Designing a nanobody against an excisionase-family protein

The target was a DNA binding domain-containing protein of the excisionase family from Geodermatophilus, or possibly one domain of it.

Target sequence: MSSNTTTPSAAATLTRWLREREAAEVTGFASGTLRQWRHHGRGPAFHRVGRTVLYDRAELHRFVMAGRVEMAIAT

Starting nanobody: QVQLVESGGGSVQAGGSLRLSCAASGSTLSSYPVGWFRQAPGKEREGVAALFPSTGDTYYADSVKGRFTVSLDNAKNTVYLQMNSLKPEDTALYYCAAIGAVRGGGGGVRLKPYWGQGTQVTVSA

In silico complex, binder last:
């Protein structure tokens, strides 16, 4: 676990499980947007472990690349 | 508002290579996740590859992993898709998109892709 860090390309930072701020950084969404989506049952899938919300990095990528999902909220 | 123009499509035989380009104007691509998508006749458009500039993350569909590589040249504001070991099933109209997020009238946020016009790739057996 600890020996990971090599290069910025491997960016040993490619952790699978991301907290909200990290998920916001990856996707470019505001953290508040992610919170609002969770509250309304939308947005990328997340997992709750105790009080901690975690996002799967790959699921964030797939959510953005699905590209076709628009919220059914007024324009 | 970002405007995108794809180029580099063409016809090749199976096993060949092509490099697609997507040049942007009106905004810098480093401000958006940028993706390549494709649509074959009679099929739904599918995401193929993407680059997330803020972290350097890349995404590839399983069908293209190991064969396709996405990259960004910030100085030219251009994203590339290098396609190697092409197969007939890669035949499609290829689009790039810069993927923004916009607030809707109800306070919700939705994804807003900014599409290019597409470039055709044809791979013959």
């Amino acid at each position: 676990m600890s020996s990971n860090t090599t290069t910025p390309s491997a960016a040993a930072t490619l952790t699978r499980w991301l907290r909200e701020r990290e998920a916001a950084e990856v996707t470019g969404f505001a953290s508040g947007t992610l919170r609002q989506w969770r509250h309304h049952g939308r947005g990328p899938a997340f997992h709750r472990v105790g009080r901690t919300v975690l996002y799967d990095r790959a699921e964030l990528h797939r959510f953005v690349m699905a590209g076709r999902v628009e919220m059914a909220i007024a324009t | 508002q970002v405007q995108l123009v794809e180029s580099g499509g063409g016809s090749v035989q199976a096993g060949g290579s092509l490099r697609l380009s997507c040049a942007a104007s009106g905004s810098t691509l480093s401000s958006y996740p940028v993706g390549w998508f494709r649509q074959a006749p009679g099929k739904e458009r599918e995401g193929v590859a993407a680059l997330f500039p803020s972290t350097g993350d890349t995404y590839y569909a399983d069908s293209v992993k190991g064969r396709f590589t996405v990259s960004l040249d910030n100085a030219k504001n251009t994203v590339y898709l290098q396609m190697n070991s092409l197969k007939p099933e890669d035949t499609a109209l290829y689009y790039c998109a810069a993927i923004g997020a916009v607030r809707g009238g109800g306070g919700g946020v939705r994804l807003k892709p900014y599409w290019g016009q597409g470039t055709q790739v044809t791979v013959s057996a």

The site was largely helical, offering hydrophobic side chains (V26, F29, W37, F63, V64, M65) alongside polar and charged ones (E25, Q36, R57, H61, E70). Both chains are numbered sequentially, without an antibody numbering scheme. All structures and outcomes here were computed, so they are plausible predictions that no measurement has checked. Every mutation was made in the nanobody, and each mutant was compared with the baseline, the best design up to that point.

1. F52W/D57E scored far below the baseline. In CDR2, F52 had rested against target H61 and V64, while D57 formed a salt bridge to target R57 and a hydrogen bond to H61. Both replacements kept the chemical class but added size, which may have crowded this region. The mutant could not be placed reliably on the target.

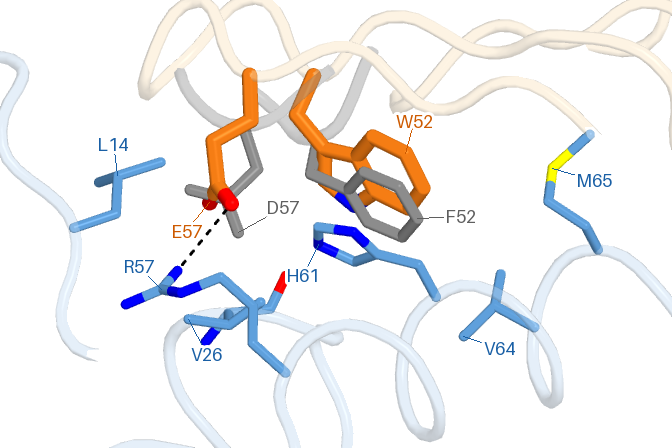
F52W and D57E near target R57, H61 and V64, with old side chains gray, new ones orange and target residues blue. In every panel, a dashed line is a polar contact in that particular model; some don't hold up in repeat predictions, and the text doesn't count them.

2. F52L/S54N/Y59G/V109D was a much poorer predicted binder. L52 still reached target H61 and V64, and N54 kept the hydrogen bond to the target E25 backbone. However, G59 lost the ring that had covered target H61 and M65, and D109 only grazed target W37, which valine had met closely. The nanobody shifted and D57 lost its hydrogen bond to target H61. Reduced hydrophobic contact was a plausible cause.

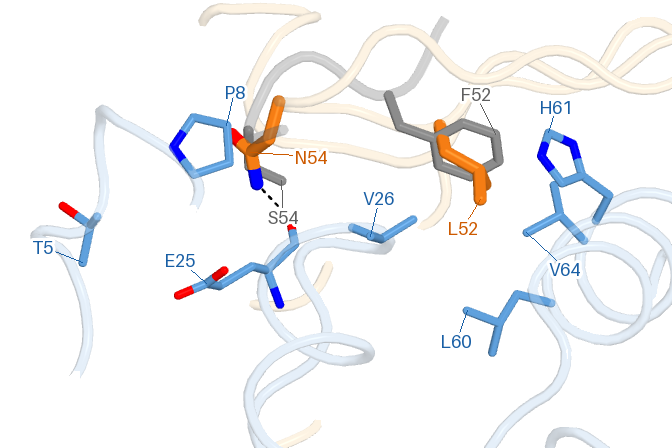
F52L and S54N beside target E25, V26, H61 and V64.

3. G35F/F52M/T55S/L111F was predicted to destabilize the complex severely. Its binding position was uncertain, so the new contacts were unknown. The mutations removed the ring at 52, trimmed a threonine lying against target E25 and V26, and added bulk both near target M65 and where L111 met target F29, F63 and V64.

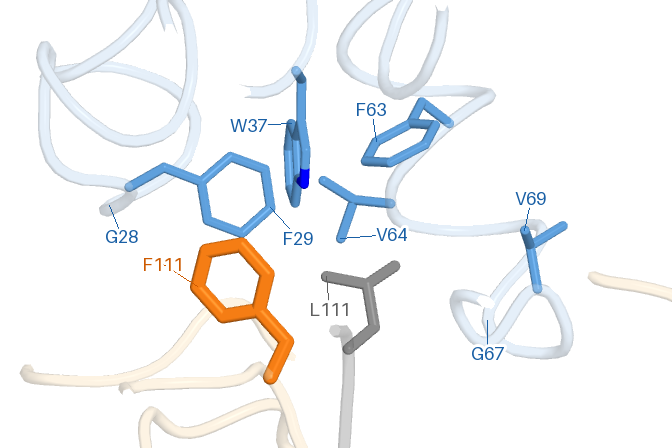
L111F near target F29, F63 and V64, overlaid on the baseline pose.

4. With Y59V/G105L/G108L/P113D, predicted binding was far weaker. Of the original residues, only Y59 had made substantial contact, with target H61 and M65. A shorter side chain there, or lost glycine flexibility in CDR3, could have been responsible, but no dependable complex emerged to distinguish them.

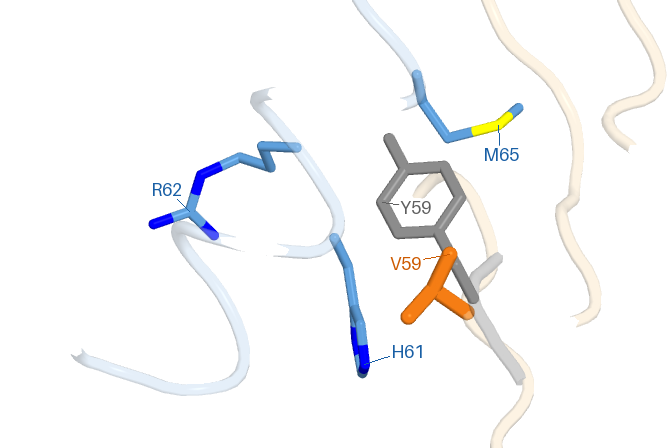
Y59V near target H61 and M65, overlaid on the baseline pose.

5. F52Y/S54N/G104D/R110G was predicted to diminish binding greatly. It added a hydroxyl to the ring facing target H61 and V64 and removed the arginine that paired with target E70. The model found no convincing arrangement, leaving each mutation's share unknown.

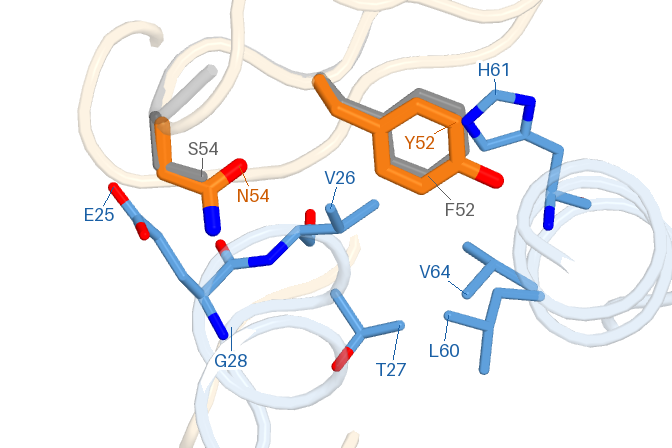
F52Y and S54N near target E25, H61 and V64, overlaid on the baseline pose.

6. G100R/P113Y scored above the baseline and replaced it. Neither CDR3 position had touched the target consistently, and R100 still did not. Y113, however, formed a hydrogen bond to the backbone of target V64. Tyrosine's reach and polar tip may have extended the interface, although an indirect effect of R100 could not be excluded.

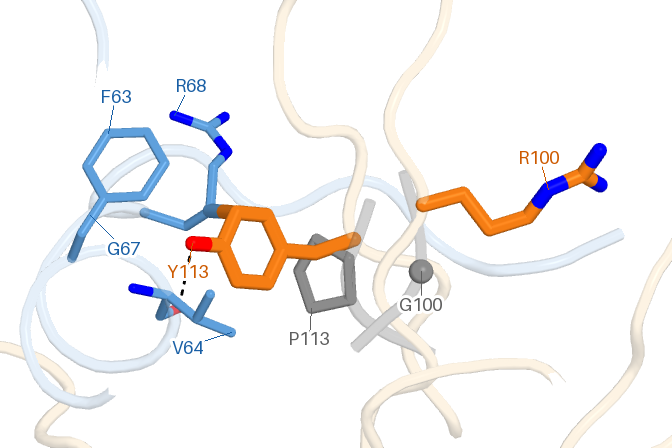
G100R and P113Y near target F63, V64 and G67.

7. A50M/S54T/D57T/G108Y proved a far poorer predicted binder, with no well-defined placement. Threonine at 57 could not supply the negative charge that had paired with target R57, and methionine needed more room than the alanine adjoining target M65. Either might have contributed.

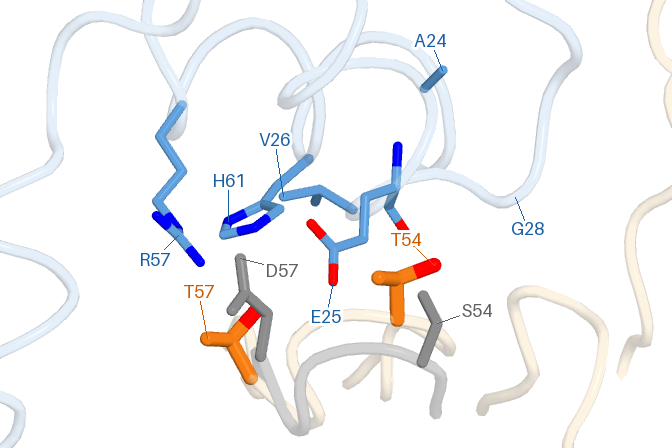
D57T and S54T near target E25, R57 and H61, overlaid on the baseline pose.

8. P33L/F52L/G107S/Y113A fell far below the baseline in score. Alanine could not reproduce the hydrogen bond from Y113 to target V64, and leucine replaced the aromatic ring against target H61 and V64. The modelled complex was too uncertain to show what mattered most.

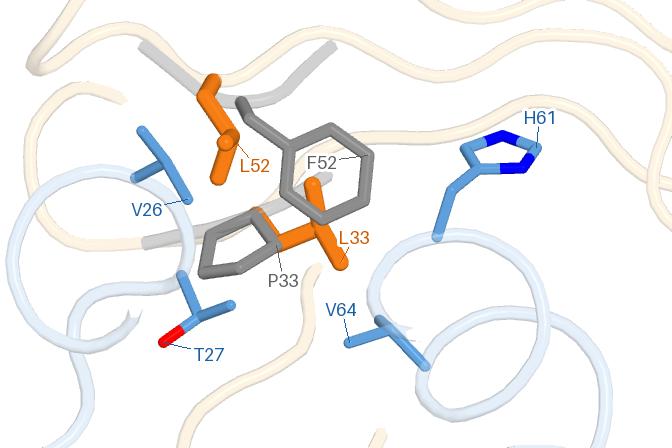
P33L and F52L near target T27, H61 and V64.

9. S54K was predicted to boost binding and was carried forward. Serine's hydrogen bond to the target E25 backbone disappeared, and lysine only brushed target E25 and G28, while nanobody Y32 gained contact with G28. A positive charge near the glutamate may have helped, but no salt bridge appeared, and the contacts did not fully explain the gain.

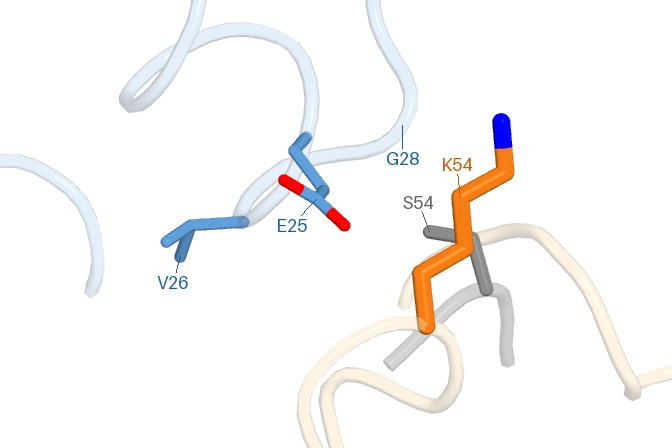
S54K beside target E25 and G28.

10. I99F gave weaker predicted binding. Isoleucine had touched target V64, and phenylalanine reached both V64 and M65. The extra contact did not explain the decline, though a rigid ring may have fitted less comfortably than the smaller, branched chain.

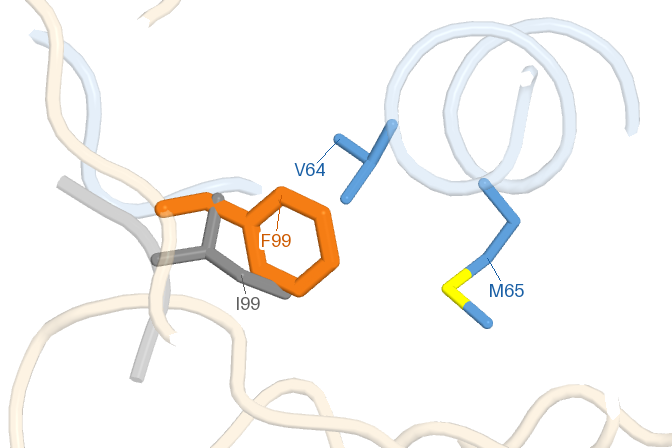
I99F beside target V64 and M65.

11. P33W was predicted to destabilize the complex greatly. Proline in CDR1 had met target T27, F29 and V64. Tryptophan lost F29, reached target H61 and formed a hydrogen bond to the target V26 backbone. Meanwhile, nanobody F52 lost its contacts with H61 and V64, suggesting that the large indole had displaced a more valuable neighbor.

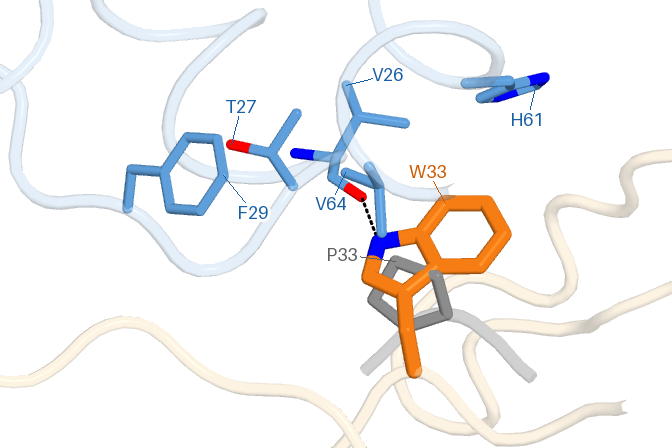
P33W among target V26, T27, H61 and V64.

12. F52Y scored far below the baseline. Tyrosine retained target H61 and V64, added target V26 and T27, and formed a hydrogen bond to H61, but the whole nanobody moved. Since a single hydroxyl was the only difference, the position probably demanded a close match in shape and polarity.

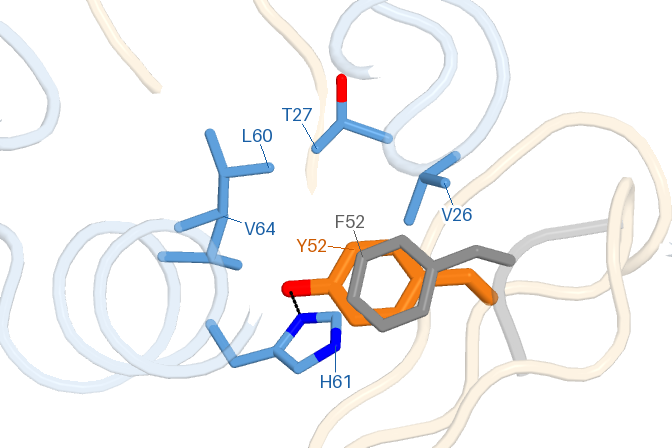
F52Y among target V26, T27, H61 and V64.

13. For S31A/F52L/T58D/L111F, predicted binding was much weaker, and no trustworthy complex was obtained. S31 and T58 had been peripheral, whereas F52 lay against target H61 and V64, and L111 against target F29, W37 and F63. Reshaping those hydrophobic contacts seemed the likelier cause.

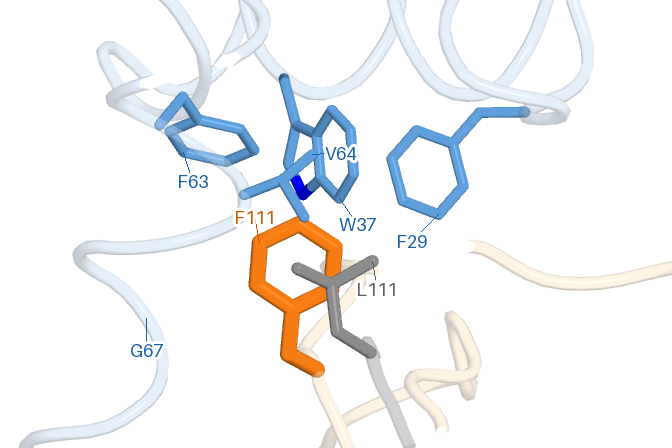
L111F near target F29, W37 and F63.

14. F52L/G56W/Y59I/R110V was predicted to diminish binding sharply. L52 lost target H61, although I59 kept both H61 and M65. W56 found no lasting partner, and position 110 remained marginal. The nanobody shifted, and its F37 and A50 lost contact with target M65, so the smaller replacements for the aromatic rings may have changed how it sat.

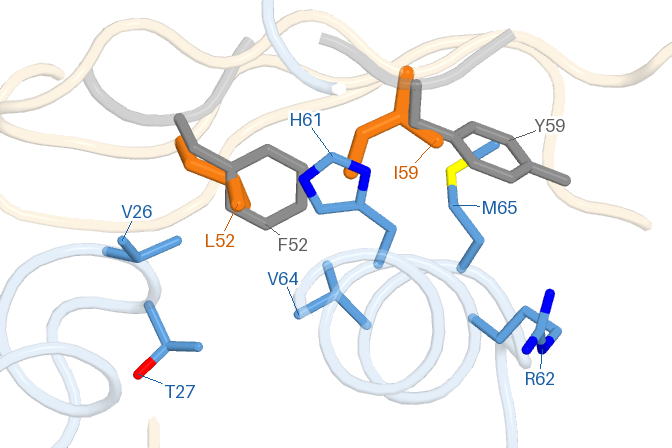
F52L and Y59I near target H61, V64 and M65.

15. T55L/Y59F was a poorer predicted binder than the baseline. F59 preserved the contacts with target H61 and M65, whereas L55 kept target E25 but lost V26. Threonine's compact shape may have suited that spot better, though the missing tyrosine hydroxyl could also have mattered.

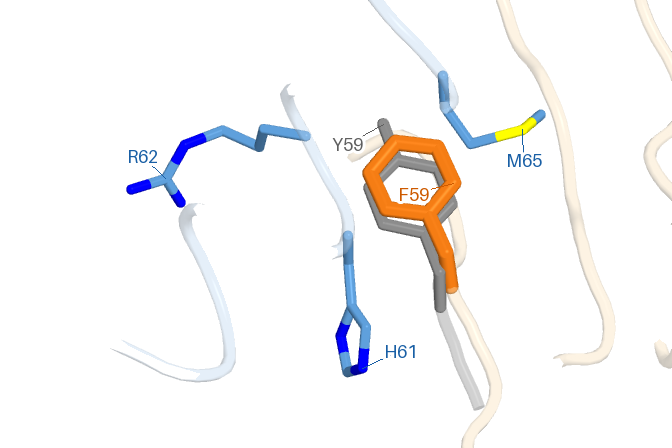
Y59F beside target H61 and M65.

16. D57S made predicted binding far weaker. Short, neutral serine lost both the salt bridge to target R57 and the hydrogen bond to target H61, and some CDR1 contacts disappeared too. This single mutation suggested that a precisely placed carboxylate anchored CDR2, consistent with the earlier mutants containing glutamate or threonine here.

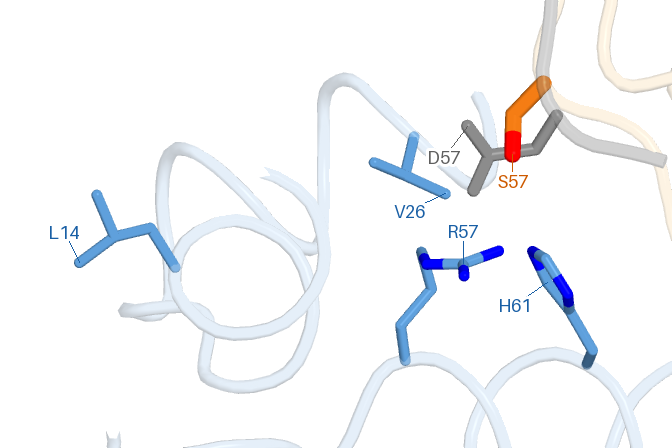
D57S near target R57 and H61.

17. P33N/G108E/V109P/R110Y was predicted to stabilize the complex and became the baseline. N33 exchanged proline's nonpolar contacts for a hydrogen bond to the target T27 backbone. P109 kept valine's contacts with target T33 and W37, including the backbone hydrogen bond, and added target Q36. Y110 lay against target E70, which arginine had no longer been engaging, while E108 stayed peripheral. Nanobody R103 also gained a hydrogen bond to target Q36. Proline may have steadied the glycine-rich loop, but no mutation could be credited individually.

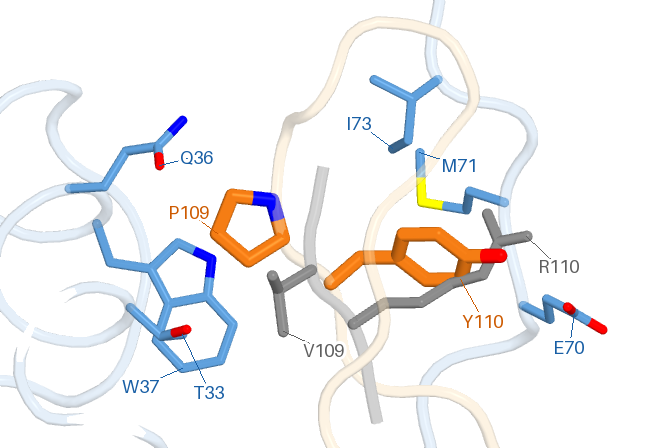
V109P and R110Y beside target T33, Q36, W37 and E70.

The best design overall therefore carried P33N/S54K/G100R/G108E/V109P/R110Y/P113Y. It scored far above the starting nanobody, and its interface was predicted with confidence.

Final sequence: QVQLVESGGGSVQAGGSLRLSCAASGSTLSSYNVGWFRQAPGKEREGVAALFPKTGDTYYADSVKGRFTVSLDNAKNTVYLQMNSLKPEDTALYYCAAIRAVRGGGGEPYLKYYWGQGTQVTVSA

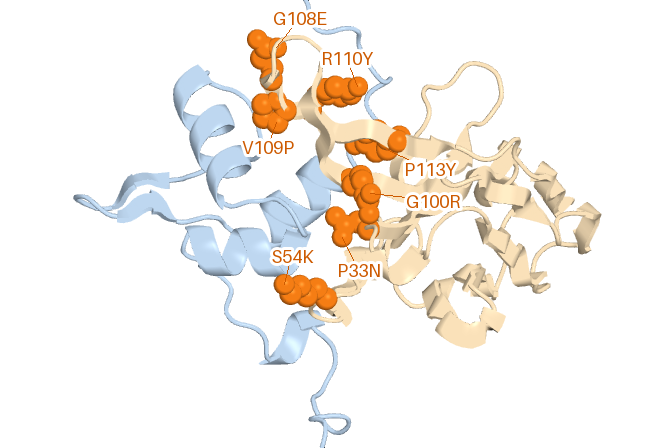
The final complex, with the target pale blue, the nanobody pale orange and side chains that differ from the start as orange spheres.

For this target, the predictions favored a closely fitted core around its H61, V64 and M65. On the nanobody, that meant phenylalanine at 52, aspartate at 57 to pair with target R57 and H61, and isoleucine rather than phenylalanine at 99. F37, A50 and Y59 covered target M65, T55 met target E25 and V26, and L111 met target F29 and F63, although none of these was tested alone.

Predicted gains came around that core. Lysine at 54, near target E25, helped by itself. Tyrosine at 113, a small polar residue at 33, proline at 109 and tyrosine at 110 were favored only in combination with other mutations. The predictions argued against replacing F52, even with tyrosine, removing the charge at 57, or introducing large rings at 33 and 99, where new contacts came with weaker predicted binding.